# Designing a minibinder for the 30S ribosomal protein S5 alanine N-acetyltransferase from Vallitalea

Here is the target sequence: MHKKPYIESDRLIIRLAEKDDLVEVVDYHLRNKEYLASFEPKHDEKYFKKERWKKVNDISIKHAEEGKAERFFIFKKDDNKRVVGTVNFEYISGEPEYSCCVGYSIDEHEQGKGYMTEALKLSSDYILKEFNIMRIEGGYDPDNGKSGNVMRKVGFVGSNLIKKYIRINGVWKDIMFCYLYNDNWKEE

And here is the starting binder: PRRRREVGGGVTVDYDAEVSLTRGLAEIAVTYKADPPLTDEQEEALEDAIMKETDLPVYFPPQQ

This is the structural model for those sequences.
């Protein structure tokens, strides 16, 4: 059983959502619905309802306890705990892979403040250490320079282009894969 | 082949389920065709059953 994750900086709190956060979680997704729509598969209207996010949150807590995934929300520390983004680590595994993958999102109006880079750095460092994994895999749209800049600033390296990797809203997208390695990985 | 699930009211539906990664969140995208359309309760029953089986969040893409 893994301890409940909690990551804090001078201006951010990065943690799992709790029951009292669900209204703000829903608000984050609603206010960013149009901004994120072109970067992800379309969702039905139920996707934006509190009942759905309670179910997602219950699964997320269970998976964190089991060490399978960590689905973080990024909160502003002193602004009513407003959600400014997400960082999701999925498929956390030990032997033989010692790896996971990561994806993230940022509030449309909270860009350009270094929040995404700060949160991704802090959470990635936490994941590498807490789970003693060797590698975190990330991917970005090669035509989206902002996303590539965030990953590079955190220390993700490599440029493995996979053409027509995924089909989103009827359109095939290329993905550039990159990796963050654990220089402190320890033999178990 | 397509998967099959009883959803209440004596109704059985065939569906496809695929893993989707949305901003790093692993979810199950479920598509199905039903005539007449499933009620909200029947669709929720389908969703809950798939979530229990896969241990992942579920959503239904628009247009199928």
């Amino acid at each position: 059983m893994h301890k409940k994750p909690y990551i804090e900086s001078d201006r951010l709190i990065i943690r799992l959502a709790e029951k009292d956060d669900l209204v703000e979680v829903v608000d984050y997704h609603l206010r960013n619905k149009e901004y994120l729509a072109s970067f992800e598969p379309k969702h039905d209207e139920k996707y934006f309802k509190k009942e759905r996010w309670k179910k997602v949150n219950d699964i997320s807590i269970k998976h964190a306890e089991e060490g399978k995934a960590e689905r973080f929300f990024i909160f502003k520390k002193d602004d009513n705990k407003r959600v400014v983004g997400t960082v999701n680590f999925e498929y956390i595994s030990g032997e033989p892979e010692y790896s996971c993958c990561v994806g993230y999102s940022i509030d449309e109006h909270e860009q350009g403040k270094g929040y995404m880079t700060e949160a991704l750095k802090l959470s990635s460092d936490y994941i590498l250490k807490e789970f003693n994994i060797m590698r975190i895999e990330g991917g970005y749209d090669p035509d989206n320079g902002k996303s590539g800049n965030v990953m590079r600033k955190v220390g993700f390296v490599g440029s493995n282009l996979i053409k027509k990797y995924i089909r989103i809203n009827g359109v095939w997208k290329d993905i550039m894969f990159c990796y963050l390695y654990n220089d402190n990985w320890k033999e178990e | 082949p397509r998967r099959r699930r009883e959803v209440g009211g004596g109704v059985t539906v065939d569906y496809d389920a695929e893993v989707s990664l949305t901003r790093g969140l692993a979810e199950i995208a479920v598509t199905y065709k039903a005539d007449p359309p499933l009620t909200d309760e029947q669709e929720e029953a389908l969703e809950d059953a798939i979530m229990k089986e896969t241990d992942l969040p579920v959503y239904f893409p628009p247009q199928q």

Every structure and binding change we discuss comes from a computational model, not from an experiment.

## The second strand and the helix

We begin with L21I and P61A in the binder, and predicted binding improves. L21, on the binder's second strand, packs against the target's E90 and Y91; isoleucine keeps the Y91 contact. Binder position 61 only grazes target K42, before and after. Isoleucine's branched side chain generally suits a strand, but the contacts offer no clear explanation, and we cannot separate the two substitutions. Both carry forward, making this mutant the incumbent, our best design so far.

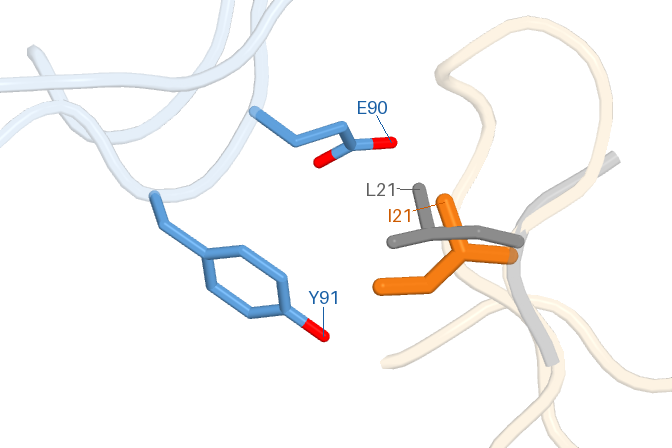
L21I beside target E90 and Y91, with the old side chain gray, the new one orange and target residues blue. Each close-up shows one of several predicted models, with close polar atoms joined by dashes; only those that persist from model to model count as bonds in the text.

For V19L, E44D and F60Q, the model expects binding to fall. Binder position 19 just brushes target Y91 either way. On the binder's helix, the shorter aspartate at 44 keeps the salt bridge to target K55 and adds one to K46, but binder E47 loses its bridge to K55. On the fourth strand, glutamine at 60 gives up the backbone hydrogen bond that F60 makes with target D44. Either loss could matter, and the incumbent stays.

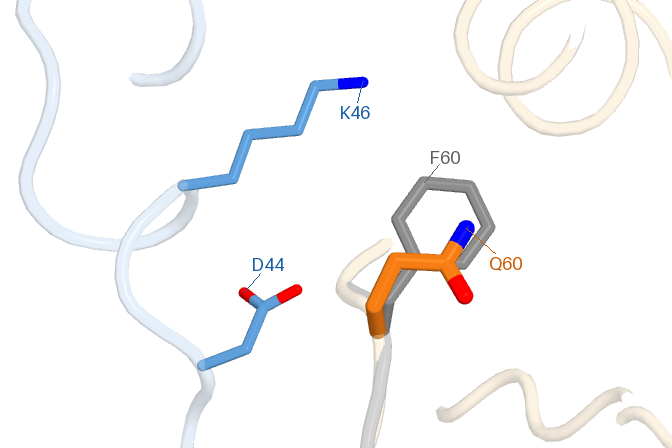
F60Q, shown with target D44 and K46.

## The loop at position 23 and its surroundings

Following L25F and M51Y, predicted binding is enhanced. L25, on the binder's third strand, rests against target R71, and the larger phenylalanine reaches V56 as well. On the binder's helix, tyrosine at 51 keeps methionine's contact with target I59 but not with K55, and binder D48 loses its salt bridge to K55. Perhaps the extra nonpolar packing outweighs those losses. This pair joins the incumbent.

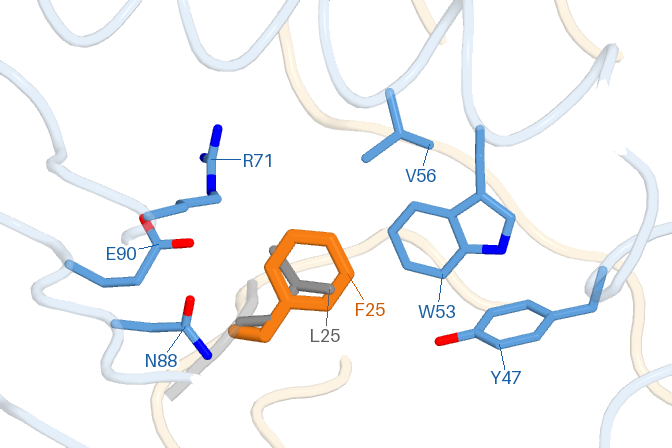
L25F among target Y47, W53, V56, R71, N88 and E90.

Upon R23H, F25W and D55L, the complex is predicted to form far less readily. The model cannot place this mutant reliably, so look at what the incumbent has. Its loop residue R23 hydrogen-bonds to target N88 and Y104, and its F25 lies against V56 and R71. Its D55, in the loop after the helix, forms salt bridges with target K62 and K68 and hydrogen bonds with H63. Leucine cannot supply that charge, and tryptophan may crowd its site. We keep none of the three.

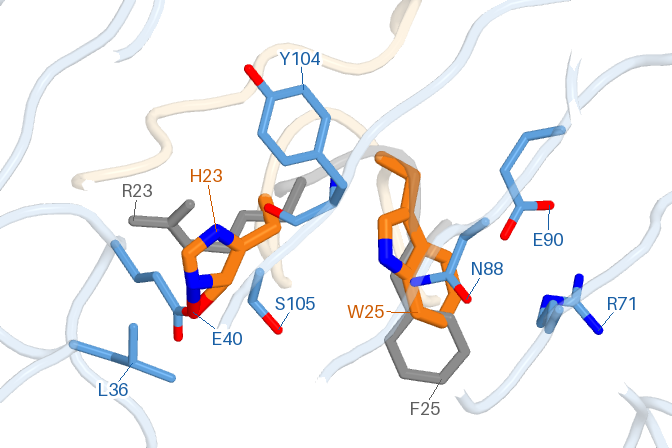
R23H and F25W, with target E40, R71, N88, E90, Y104 and S105.

It seems that I21L, R23N and D55G, placed in the incumbent, are strongly unfavorable to predicted binding. Again there is no trustworthy pose. Leucine at binder position 21 is tolerated in the starting design, so suspicion falls on the other two. Glycine removes the carboxylate facing the target's lysines and may loosen the loop, but we cannot exclude the asparagine. The incumbent stands.

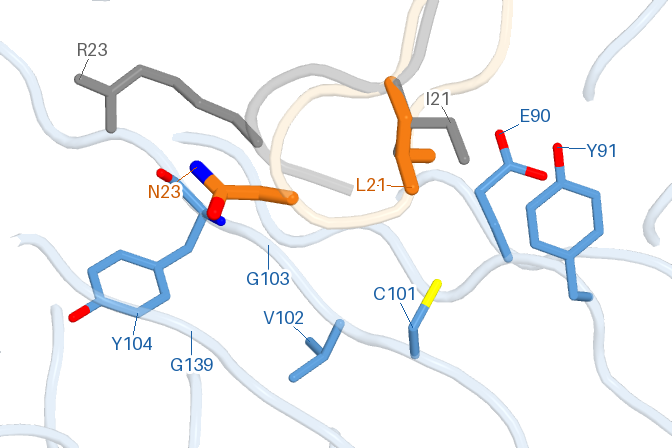
R23N and I21L, laid onto the incumbent's pose, near target E90, Y91, V102, G103 and Y104.

What R23T, E27F and P57W do to predicted binding is reduce it sharply, leaving no dependable pose. In the incumbent, third-strand E27 forms a salt bridge with target R52, and loop residue P57 sits against target I59. The mutant removes that acid, swaps the compact proline for a bulky ring, and puts a branched residue in the loop at 23. Any of these could hurt, and all are set aside.

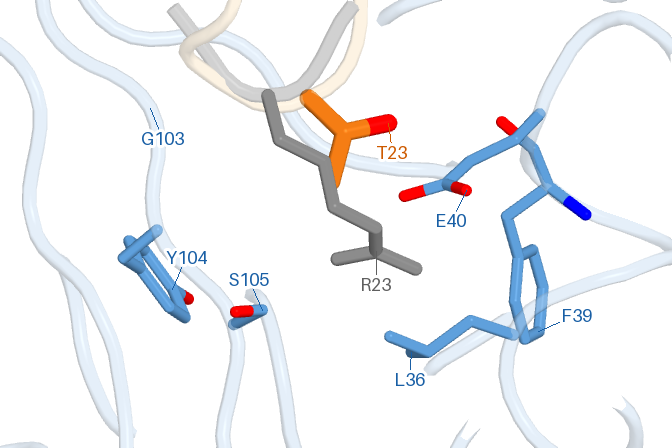
R23T, laid onto the incumbent's pose, with target L36, F39, E40, Y104 and S105.

With R23K and F25Y, modelled binding is reduced. The binder's lysine gains a salt bridge to target E40 and keeps the backbone bond to N88, but loses the hydrogen bond to Y104. The tyrosine retains contact with target V56 and R71 and adds N88. Notice that new contacts do not guarantee a gain: the lost bond, or a hydroxyl in a partly buried spot, may cost more. The incumbent is unchanged.

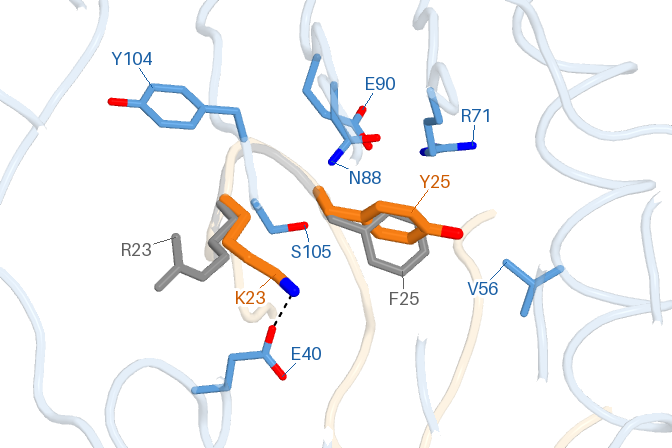
R23K and F25Y, with target E40, V56, R71, N88, Y104 and S105.

For R23E alone, the model expects binding to rise. Like arginine, the binder's glutamate packs on target Y104 and S105 and bonds to N88 through its backbone. Its hydrogen bond to Y104 now runs backbone to backbone. It also packs against target E40, despite their like charges, so simple charge pairing cannot explain the gain. My inference is that seating this loop's backbone matters more. E23 carries forward.

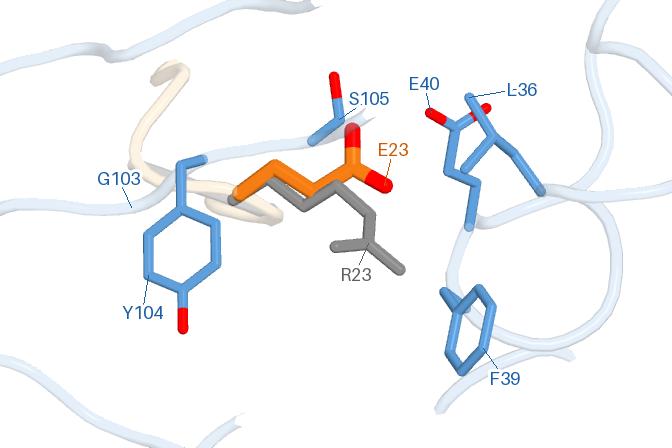
R23E beside target L36, F39, E40, G103, Y104 and S105.

Following G24N, A26N and D48L, predicted binding drops steeply, and the binder shifts on the target. Binder G24 lies lightly against target N88, E90, V102 and G103; asparagine there grazes P41 and I166 instead. At binder position 26, a different hydrogen bond to target E90 replaces alanine's backbone bond, while leucine at 48 finds no lasting partner. Binder T22 and E23 also come off target P41 and E40, respectively. The loop may have no room for a side chain at 24. We stay with the incumbent.

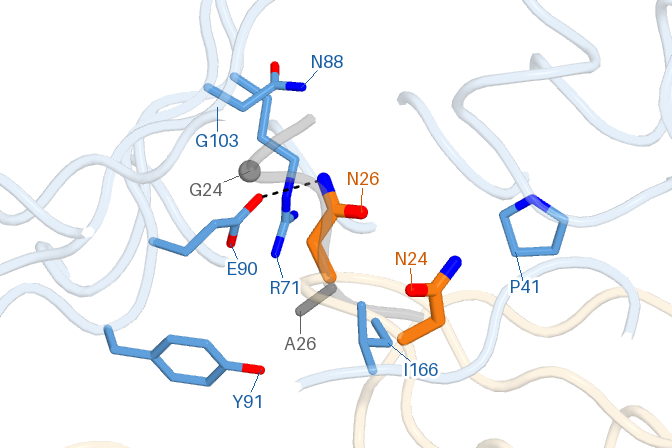
A26N and G24N, with target P41, N88, E90, G103 and I166.

## The strands and helix along the target's charged face

Upon E27K and F60V, the modelled complex forms much less readily, and its pose is uncertain. Lysine puts a positive charge where binder E27 pairs with target R52, so repulsion is plausible. But valine also replaces binder F60, whose backbone bonds to target D44, so the blame may be shared. Neither is kept.

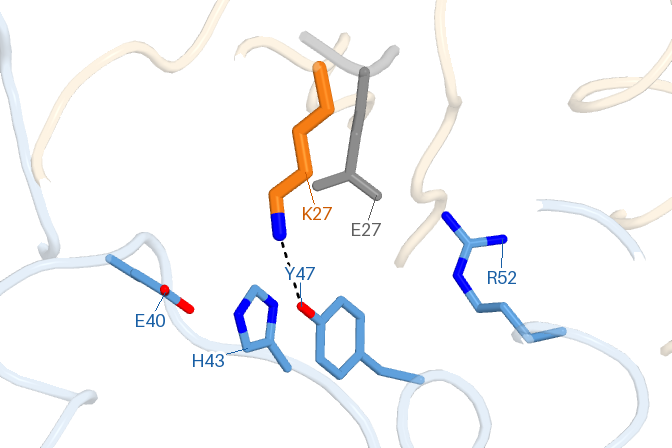
E27K near target E40, H43, Y47 and R52.

The combination of F25L, E43R and E44L seems highly unfavorable to predicted binding, and yields no reliable pose. In the incumbent, F25 now touches target W53, V56 and R71, a patch that leucine would probably cover less well. On the binder's helix, E43 and E44 pair with target K46 and K55, respectively. Arginine and leucine can make neither bridge. The incumbent holds.

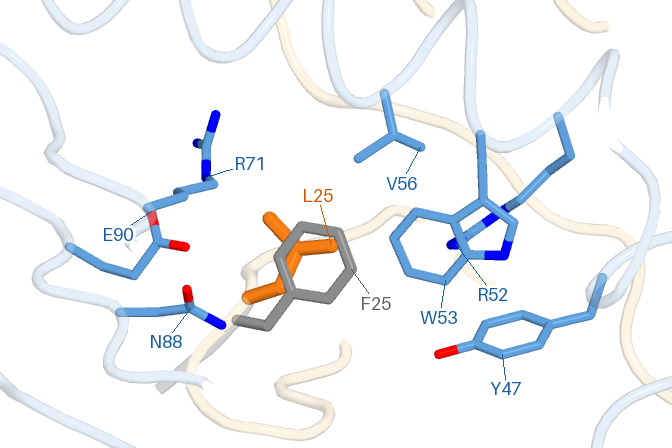
F25L among target Y47, R52, W53, V56 and R71.

What E23D, Y51E and Q64H do to computed binding is weaken it. Aspartate at binder position 23 keeps the backbone bonds to target N88 and Y104, but no longer packs on E40 or S105. Glutamate at 51 still meets target I59, though a charge is a poor partner for that nonpolar side chain. Binder position 64 has no persistent contact either way. Poorer packing at 23 or 51 may outweigh a few contacts gained elsewhere, including a backbone bond from binder V58 to target R52. We leave this mutant behind.

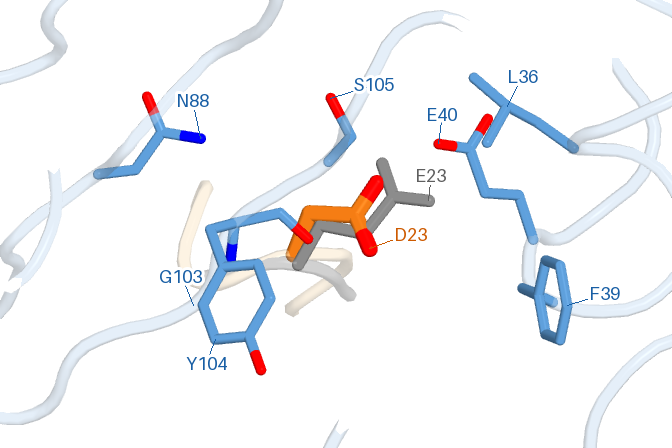
E23D with target F39, E40, N88, Y104 and S105.

With S20R and E27R, predicted binding is greatly reduced, and the model settles on no convincing pose. Second-strand S20 only skims target P41, and arginine there adds bulk and charge. At binder position 27, we once more set a positive side chain against target R52. That repeated loss of the acid is suggestive, though it has not been isolated. The incumbent remains.

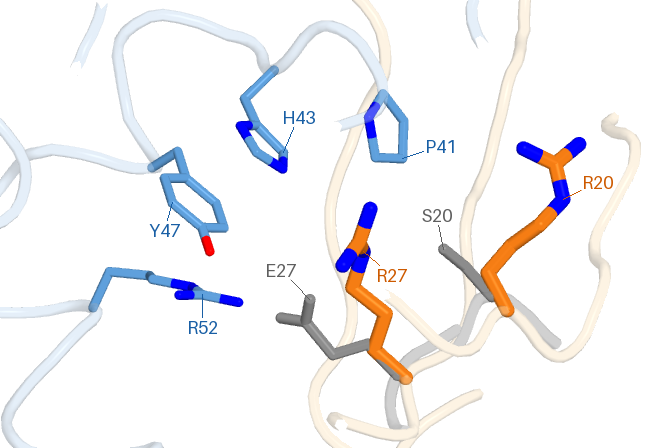
E27R and S20R, laid onto the incumbent's pose, near target P41, H43, Y47 and R52.

For G24P and F60Y, the model expects binding to fall a long way, with no pose we can trust. Proline restricts the backbone where binder G24 passes close to the target's strands, which fits the idea that this loop needs glycine's small size or flexibility. Tyrosine adds only a hydroxyl to binder F60, but we cannot assume it is harmless. Both are dropped.

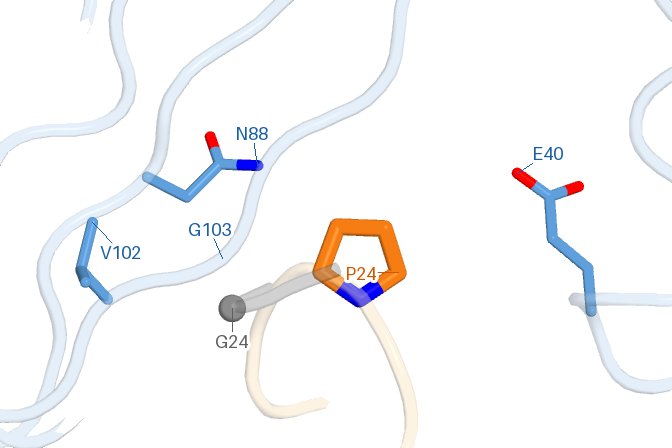
G24P, laid onto the incumbent's pose, with target E40, N88, V102 and G103.

Following A34R, E43Q and Y59F, predicted binding is stronger. Binder position 34 has no regular contact with the target in either form. On the binder's helix, E43 pairs with target K46 but sits near the like-charged D44. Glutamine gives up that bridge and hydrogen-bonds to D44 instead, while binder D40 now packs on K46. On the fourth strand, phenylalanine at 59 keeps tyrosine's contacts with target P41, H43 and Y47. Relief of repulsion is a plausible reason, though the three come as a package, and all enter the incumbent.

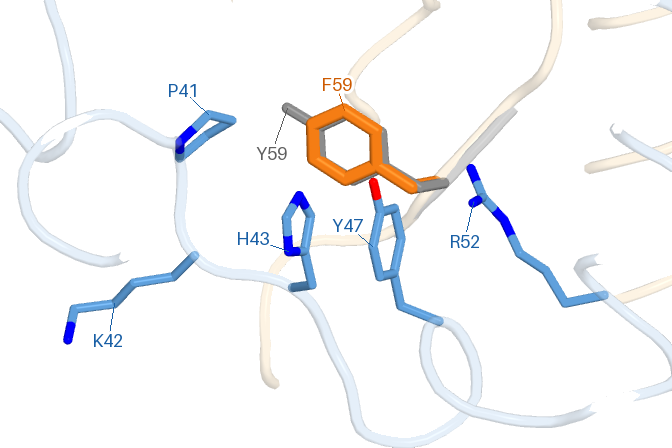
Y59F against target P41, K42, H43, Y47 and R52.

Upon E27W and E44S, the complex is predicted to form far less readily, and the binder's placement is unclear. These substitutions remove the acids that pair with target R52 and K55, respectively. Tryptophan is large and neutral, and serine is short and neutral, so neither can stand in as a salt-bridge partner. We keep the incumbent.

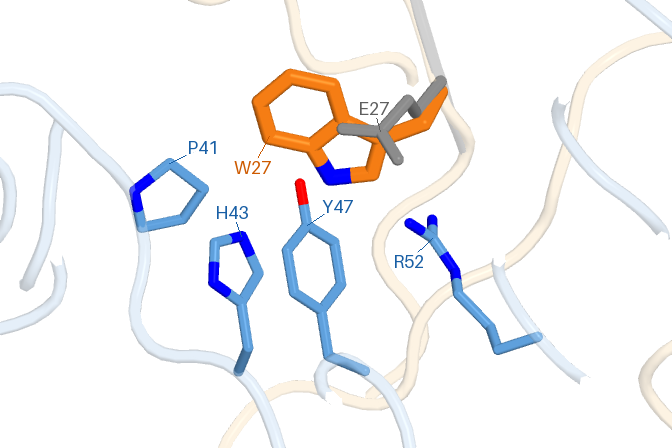
E27W, laid onto the incumbent's pose, beside target P41, H43, Y47 and R52.

## The whole interface

Our best design overall carries L21I, R23E, L25F, A34R, E43Q, M51Y, Y59F and P61A. Its modelled interface is confident, and it is predicted to bind far better than the start.

Here is its sequence: PRRRREVGGGVTVDYDAEVSITEGFAEIAVTYKRDPPLTDEQQEALEDAIYKETDLPVFFAPQQ

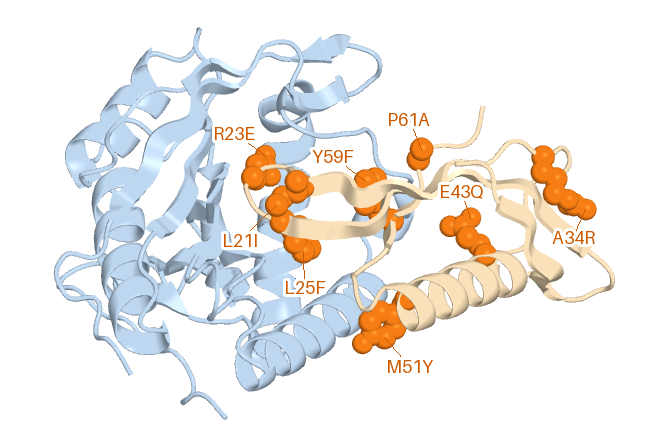
The final complex, with the target pale blue, the binder pale orange and the side chains that differ from the start as orange spheres.

So what does this target want? The predictions favor a binder loop held by backbone hydrogen bonds to target N88 and Y104, with glutamate at 23 and glycine at 24, followed by A26 bonding to target E90. Only the glutamate's benefit is shown in isolation; the other preferences are inferred from combinations.

For packing, they favor phenylalanine at binder position 25, against target W53, V56 and R71, and an aromatic ring at 59, against P41, H43 and Y47. Binder I21 rests on target Y91, and binder Y51 and P57 cover target I59. Phenylalanine is worth keeping at binder position 60, where the backbone bonds to target D44.

For charge, they favor acids at binder positions 27, 44 and 55, facing the target's R52, its K55, and its K62 and K68, respectively. Neutral glutamine suits binder position 43, beside target D44. What the predictions warn against is removing or reversing those acids, adding a side chain at 24, and assuming that one more salt bridge will make a better design.